Designing a minibinder for an anti-sigma factor antagonist

Target sequence: MTFTVTHARLDGGRARLRLAGELDLSTAPELTAAIDRLAAEGHRELLLDLTELTFCDSTGIAAFVRGDNLTAAAGGWLRITGATGRVARVLEMTGLADVLCYEADRADPATPAAS

Starting binder sequence: PSSRERRIRRERLLRIIEHMGKKLSKFIIQIKESEDDGEDEEDDDERIDLIRIKLDALKLLFEEFLAAA

Predicted complex (target, then binder):
Amino acid sequence: MTFTVTHARLDGGRARLRLAGELDLSTAPELTAAIDRLAAEGHRELLLDLTELTFCDSTGIAAFVRGDNLTAAAGGWLRITGATGRVARVLEMTGLADVLCYEADRADPATPAAS
Amino acid sequence: PSSRERRIRRERLLRIIEHMGKKLSKFIIQIKESEDDGEDEEDDDERIDLIRIKLDALKLLFEEFLAAA
Repeated sequence: MTFTVTHARLDGGRARLRLAGELDLSTAPELTAAIDRLAAEGHRELLLDLTELTFCDSTGIAAFVRGDNLTAAAGGWLRITGATGRVARVLEMTGLADVLCYEADRADPATPAAS
Repeated sequence: PSSRERRIRRERLLRIIEHMGKKLSKFIIQIKESEDDGEDEEDDDERIDLIRIKLDALKLLFEEFLAAA
């Protein structure tokens, strides 16, 4: 099983990252590097598409939180979408769904105050 | 990053840690209630595994919080 992250630019300088495969200790650095690279290119608004993600553990959760912290500190945001199955249950159980899920899957989560 | 950005990142990280931690006792209560109701052991095994993932994630995040000085 391989892990891939690919990105595409969206309107307004936003970026979408599509994750596929398994996000764990061995693959989380690839996600972190992709987020860091997009932030260095000036993208502050990132949408992580988890539709093809089949596995996520604690290191994946930490990588999502790190990305959220990075983008929020830059005045932007990071949100996730498309999680299904066990990945969705991990996000719900850890509490990250309440914080990071994008509007398409539920009622809008509270947006943090701008800083 | 600026000192303002570092403060914002530390404060946000702590809020996420707090949010994740607040639901932990609720999950433990749910496990106790499922044992009393005779629900499937498969559901309990998954809940325990998910709680382990949550605890491991909290440990990683708290270590990052302590390292951010």

Every structure and every effect on binding described here is a computer prediction, not a measurement.

Design 1. The starting binder is the first running best. On its second helix, I51 grazes target M93, A57 rests against target S58 and I61, and L60 meets target S58, T59 and A62. Suppose I51A/A57N/L60V were introduced. What would happen to binding?

Prediction: It would probably weaken greatly, and the edits are dropped. No reliable bound arrangement emerges. Asparagine may crowd a space suited to alanine, while the other edits remove hydrophobic surface, but their effects cannot be separated.

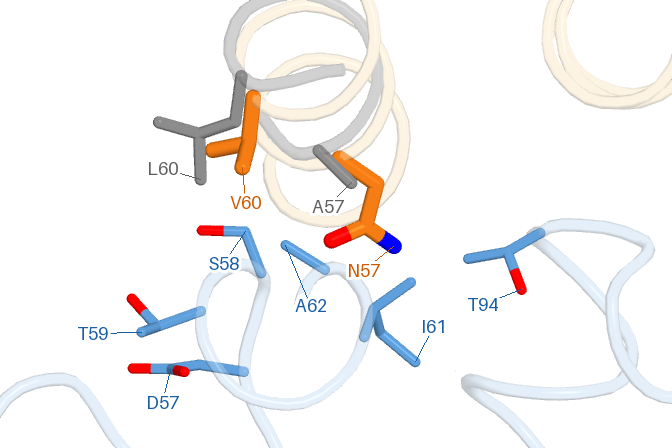
Binder edits A57N and L60V near target D57, S58, T59, I61 and A62, with old side chains gray, new ones orange and target residues blue. In every panel, a dashed line is a polar contact in that particular model; the discussion ignores those that don't recur across predictions.

Design 2. On the binder's first helix, R9 lies against target A73, L13 brushes target V65 and N69, and M20 contacts target T94. Where does R9M/L13N/M20F land relative to the running best?

Prediction: Far below it, with no dependable placement on the target. Asparagine may be too polar beside target V65, or a rigid ring may fit poorly where flexible methionine sat. The starting binder stays.

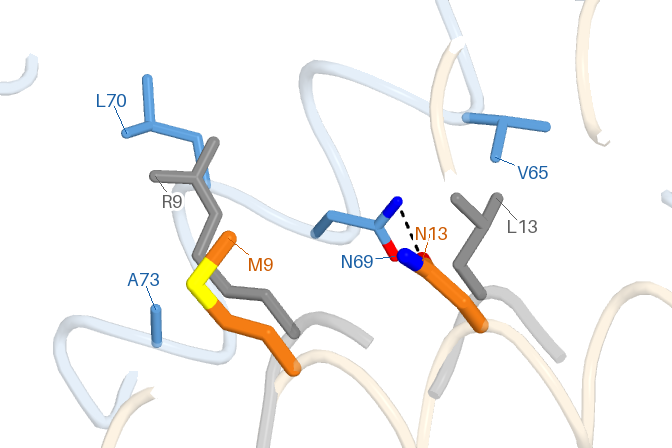
Binder edits R9M and L13N near target V65, N69, L70 and A73.

Design 3. Binder A57 sits against target S58 and I61, and binder L61, a turn along the helix, against target A62 and V65. How does A57G/L61M affect affinity for the target?

Prediction: Affinity falls sharply, so both edits are discarded. The complex cannot be modelled with confidence. Glycine removes a contacting methyl group and tends to loosen helices, a plausible cause, though the longer methionine could contribute.

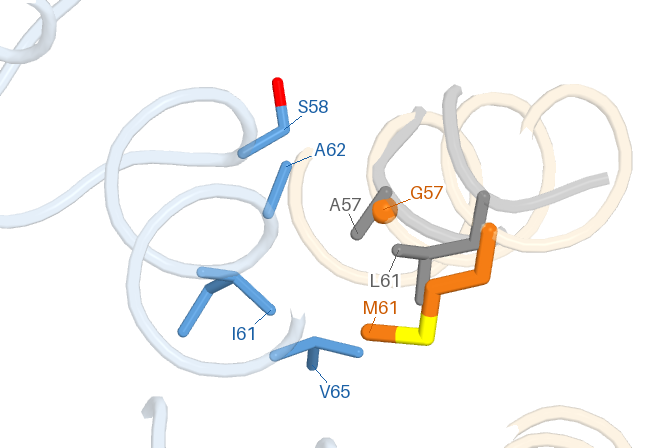
Binder edits L61M and A57G near target S58, I61, A62 and V65.

Design 4. Binder F27 leans on target M93. Binder K54 hydrogen-bonds to the backbone of that methionine and touches target T94, while binder E64 has no lasting partner. What would F27K/K54A/E64Q do to binding?

Prediction: It would likely improve, and this becomes the running best. K27 still meets target M93, A54 keeps target T94 without the hydrogen bond, and Q64 skims target A62 and R66. Binder R12 gains a salt bridge to D108 in the target's tail, and binder R15 reaches target A110 and P112. Alanine may suit the largely nonpolar patch better than a charged lysine, but no edit earns the credit alone.

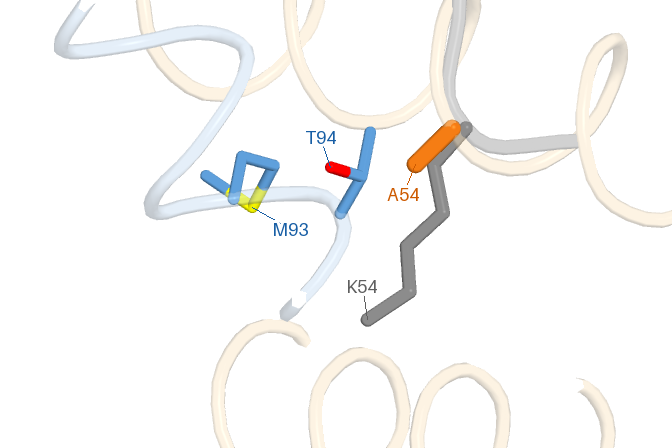
Binder edit K54A beside target M93 and T94.

Design 5. Binder R9 now touches target N69, L70 and A73, and binder E46, on the second helix, lies against target R89 in a salt bridge. Where does R9M/E46D stand against the running best?

Prediction: On par, so design 4 stays. M9 keeps target N69 and A73, and D46 pairs with target R86 and R89, while the contacts with the target's tail disappear. Keeping a negative charge opposite these arginines may matter more than side-chain length.

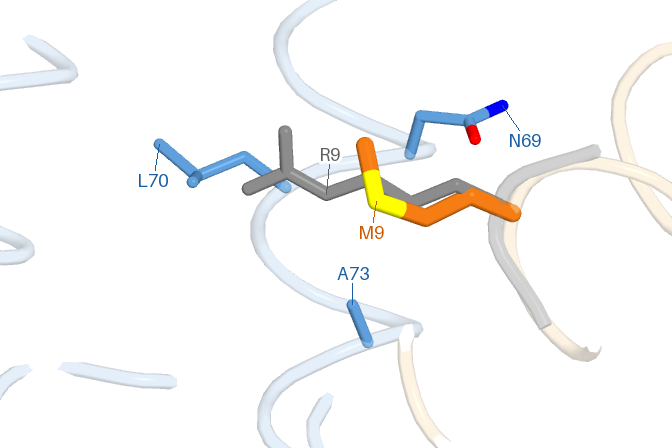
Binder edit R9M near target N69, L70 and A73.

Design 6. Binder R12 forms salt bridges with target D68 and D108, touches target A110 and sits near the like charge of target R79. Binder M20 contacts target T94. What is the effect of R12W/M20W on affinity?

Prediction: Affinity decreases greatly, and the pair is rejected. No trustworthy pose is found. Tryptophan cannot replace arginine's charge pairing, and as in design 2, an aromatic ring at binder position 20 may be too bulky.

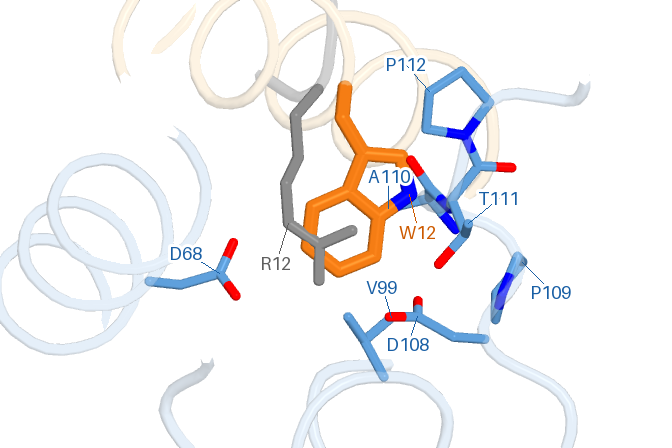
Binder edit R12W, overlaid on the earlier design's pose, near target D68, V99, D108, A110 and P112.

Design 7. Binder R9 contacts target N69, L70 and A73, and binder K27, farther along the first helix, rests on target M93. Suppose R9M/K27G were introduced. How would binding respond?

Prediction: It would likely improve, giving a new running best. M9 holds target N69 and A73, and G27 only just reaches target M93. Binder L13 settles against target N69 and binder Q64 against target R66. The tail contacts vanish again, so they appear dispensable. Since R9M gave no gain alongside E46D, K27G may be the helpful edit, unless E46D masked a benefit. The contacts do not explain why glycine would help.

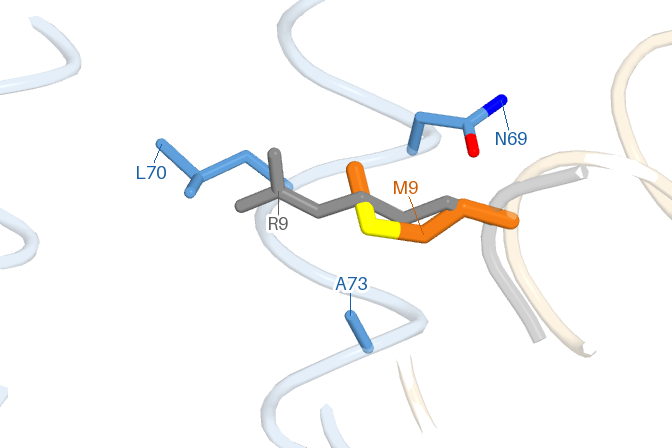
Binder edit R9M beside target N69, L70 and A73.

Design 8. Binder A57 nestles against target S58 and I61. Binder Q64 hydrogen-bonds to the backbone of target A62 and lies along target R66. Where does A57H/Q64Y land relative to the running best?

Prediction: Far below it, and design 7 stands. The binder finds no convincing position. Histidine probably needs more room than alanine's site offers, and tyrosine may forfeit the glutamine's hydrogen bond.

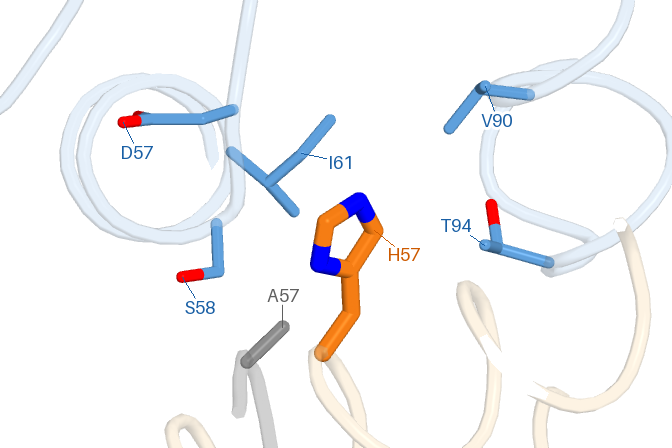
Binder edit A57H near target D57, S58, I61, V90 and T94.

Design 9. Toward the end of the second helix, binder L61 touches target V65, and binder F65 makes no persistent contact. How does L61V/F65Y affect affinity?

Prediction: Affinity increases, and both edits are carried forward. V61 keeps target V65, Y65 stays off the interface, and binder A54 sits more steadily on target T94. The shorter valine may let the helix seat more closely, or tyrosine may better suit a position exposed to water. The contacts change too little to decide.

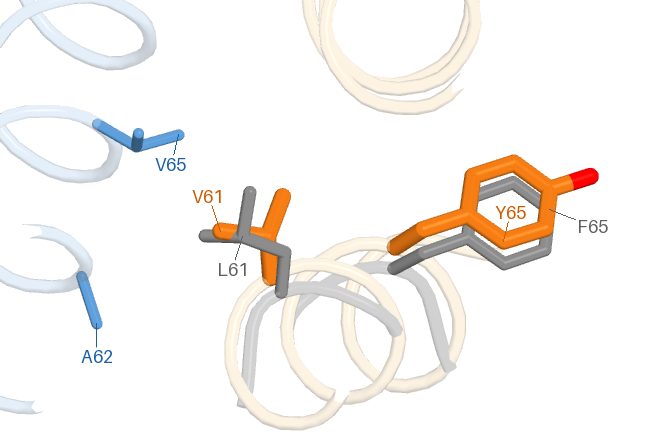
Binder edits L61V and F65Y near target A62 and V65.

Design 10. Binder D45 and K59 are on the second helix, and neither holds a contact with the target. What would happen to binding with D45M/K59E?

Prediction: Probably little change at all, so design 9 remains. Neither new residue engages the target. Binder Q64 gains a hydrogen bond to the backbone of target R66, and binder M20 slips off target T94. These positions seem to tolerate changes in charge, presumably because they lie outside the interface.

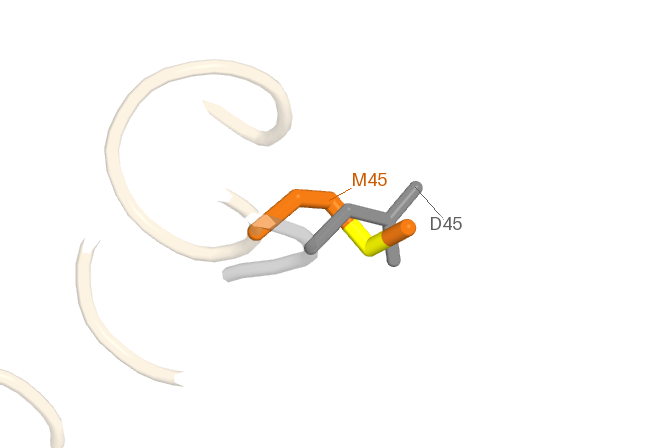
Binder edit D45M, with no target residue close enough to be drawn.

Design 11. Binder I28, on the first helix, and R52, on the second, also lack regular target partners. Where does I28A/R52S fall relative to the running best?

Prediction: Below it, and the edits are not kept. Neither replacement touches the target steadily, so the contacts offer no explanation. The original residues may support the binder's own fold, and serine is a poorer helix former than arginine.

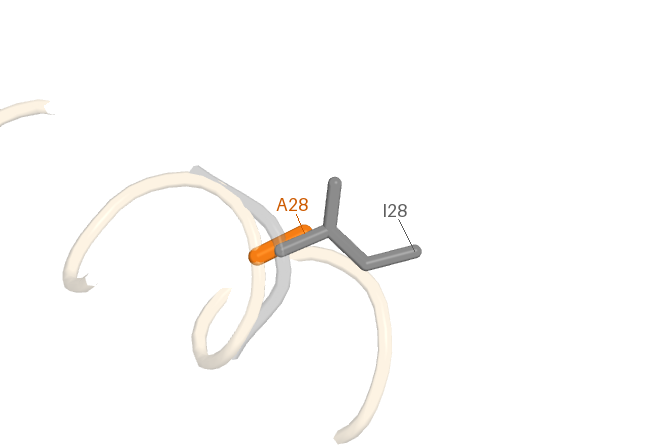
Binder edit I28A, with no target residue near enough to be shown.

Design 12. Binder D45 is clear of the target, while binder I51 now presses on target M93. What is the effect of D45M/I51L on affinity?

Prediction: There is no discernible effect, and the running best is unchanged. M45 finds no partner, and L51 meets target M93 only lightly. Leucine preserves isoleucine's size and hydrophobic character, which may be enough here.

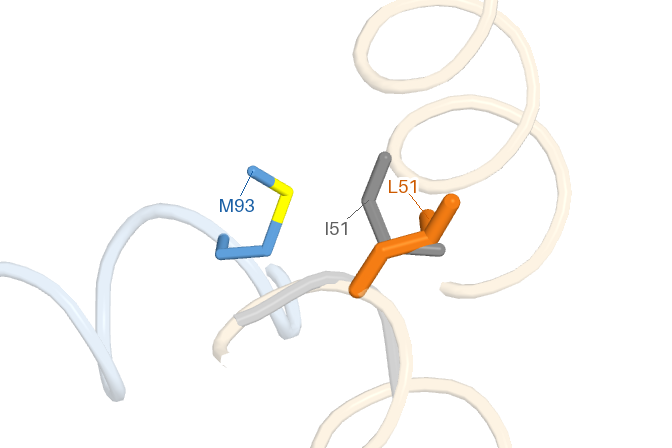
Binder edit I51L beside target M93.

Design 13. On the first helix, binder H19 lies against target G95, D98 and V99 and hydrogen-bonds to that aspartate. Binder I51 contacts target M93. Suppose H19T/I51L were introduced. What would binding do?

Prediction: It would probably hold steady, leaving design 9 in place. T19 keeps target G95 and V99 but loses target D98, L51 grazes target M93, and binder K23 picks up target T94. The histidine's hydrogen bond appears replaceable, perhaps because binder K23 can also pair with target D98.

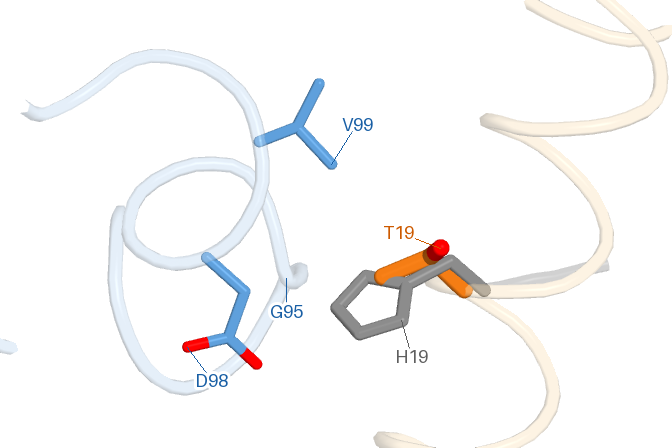
Binder edit H19T near target G95, D98 and V99.

Design 14. Binder H19 contacts target G95, D98 and V99, whereas A69, the binder's last residue, has no stable partner. Where does H19I/A69Q land relative to the running best?

Prediction: Level with it, so neither edit is adopted. I19 covers target G95 and V99, Q69 stays free, and binder K23 adds target M93 and T94. Isoleucine cannot make the histidine's hydrogen bond, which again suggests that simple packing suffices at this position.

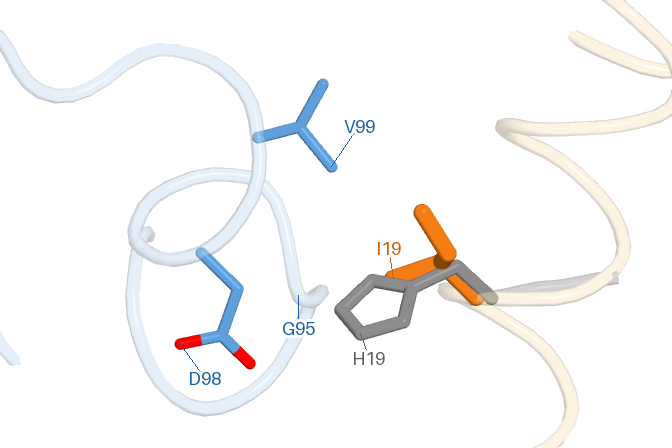
Binder edit H19I near target G95, D98 and V99.

Design 15. Early in the first helix, binder E5 touches target A73, R12 forms a salt bridge with target D68 near target R79, and L13 rests on target N69. How does E5S/R12E/L13D affect affinity?

Prediction: Affinity drops steeply, and the edits are set aside. S5 and E12 lose hold of the target, and D13 scarcely reaches target N69. Binder M9 lets go of target N69 and binder M20 of target T94, although binder V61 gains target A62. The new acids are probably repelled by target D68, loosening this end of the helix.

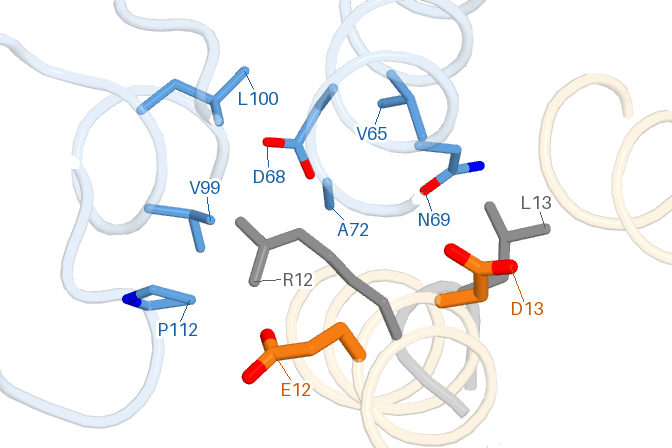
Binder edits R12E and L13D near target V65, D68, N69 and A72.

Design 16. Binder M9 contacts target N69 and A73, and its backbone hydrogen-bonds to the asparagine. Binder R12 pairs with target D68. What would happen to binding with M9E/R12I?

Prediction: It would probably weaken, so design 9 stays. E9 keeps its hold on target N69, but neither it nor binder E5 retains target A73. I12 merely brushes target D68, N69 and A72. The missing salt bridge is a likely cause, consistent with the other R12 replacements, though glutamate may also suit the nonpolar target A73 poorly.

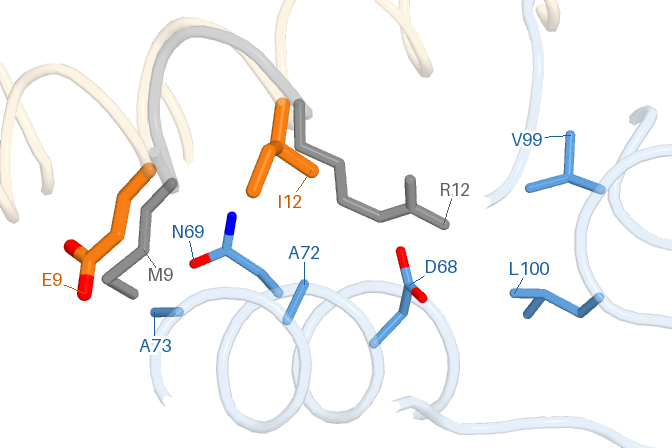
Binder edits R12I and M9E near target D68, N69, A72 and A73.

Design 17. Binder K23, on the first helix, forms salt bridges with target E92 and D98 and touches target G95. Binder A57 sits against target S58 and I61. Where does K23L/A57R land relative to the running best?

Prediction: Far below it, with no credible complex, and the pair is dropped. Leucine cannot pair with the acids, and arginine is probably much too large for alanine's place. Either could account for the loss.

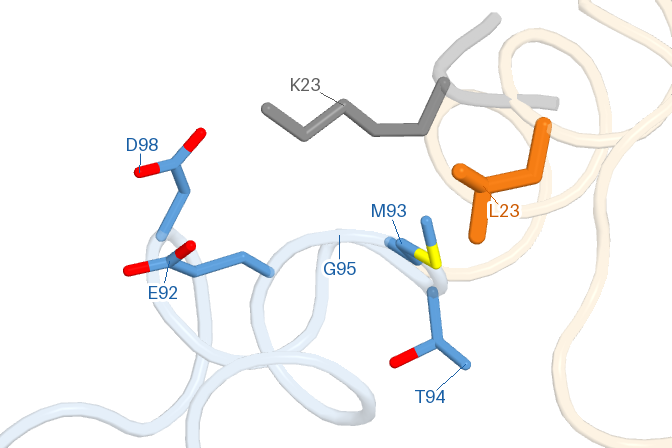
Binder edit K23L near target E92, M93, T94, G95 and D98.

Design 18. Binder M9 lies against target N69 and A73, and binder I53, on the second helix, spans target D57, S58 and V90. What is the effect of M9Y/I53V on affinity?

Prediction: Affinity decreases, and the running best stands. Y9 keeps target N69 and trades target A73 for L70, while V53 no longer reaches target V90. Binder R12 gains target N69 and A72, but binder E5 leaves target A73 and binder E46 loses its salt bridge to target R86. Valine may be too short to complete the hydrophobic contact, though the tyrosine could also shift the binder.

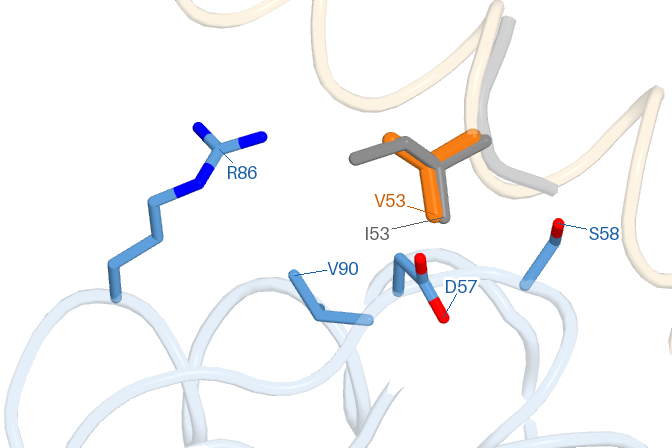
Binder edit I53V near target D57, S58, R86 and V90.

Design 19. Binder E5 touches target A73, I51 rests on target M93, and D56, on the second helix, skims target S58. Suppose E5N/I51Y/D56E were introduced. What would happen to binding?

Prediction: It would probably weaken greatly, and the edits are rejected. N5 loses target A73, yet Y51 keeps target M93 and E56 lies more firmly against target S58. The contacts explain little of so large a drop. Tyrosine may be too bulky where leucine is tolerated.

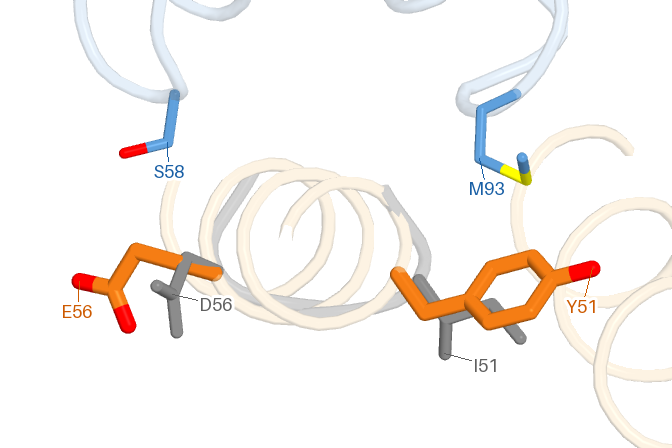
Binder edits I51Y and D56E near target S58 and M93.

The overall best is design 9, which is predicted to bind far better than the start and has a confidently modelled interface. Its net edits are R9M/F27G/K54A/L61V/E64Q/F65Y.

Final binder sequence: PSSRERRIMRERLLRIIEHMGKKLSKGIIQIKESEDDGEDEEDDDERIDLIRIALDALKLVFEQYLAAA

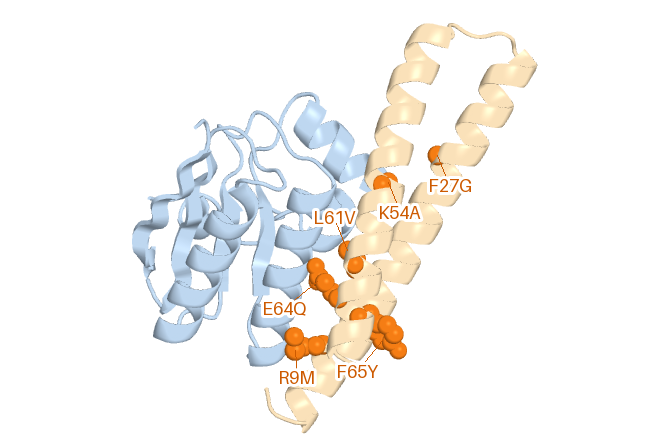
The whole final complex, with the target pale blue, the binder pale orange and side chains that differ from the start as orange spheres.

The predictions favor a binder whose second helix lays small and aliphatic side chains across the target. Binder L50 and I53 cover target V90, L50, I51 and A54 meet target M93, and A57, L60 and V61 follow the target helix from S58 to V65. Alanine looks especially important at binder position 57, since every design replacing it loses a reliable pose, though always alongside other edits. At the end of this row, binder Q64 supplies a hydrogen bond to the backbone of target A62.

On the first helix, the predictions favor flexible or aliphatic residues, with binder M9 and L13 against target N69, I16 against target V65 and M20 against target T94. They also favor complementary charges around this packing: binder R12 for target D68, binder K23 for target E92 and D98, and acids at binder positions 46 and 49 for target R86 and R89. Binder positions 19, 45, 59 and 69 appear tolerant.

The computed results argue against aromatic rings at binder positions 20 and 51, acids at 12 and 13, and shortening I53 or L60, although each is seen only in combination. They also caution against trimming binder I28 and R52 together, since residues that make no steady contact with the target can still matter.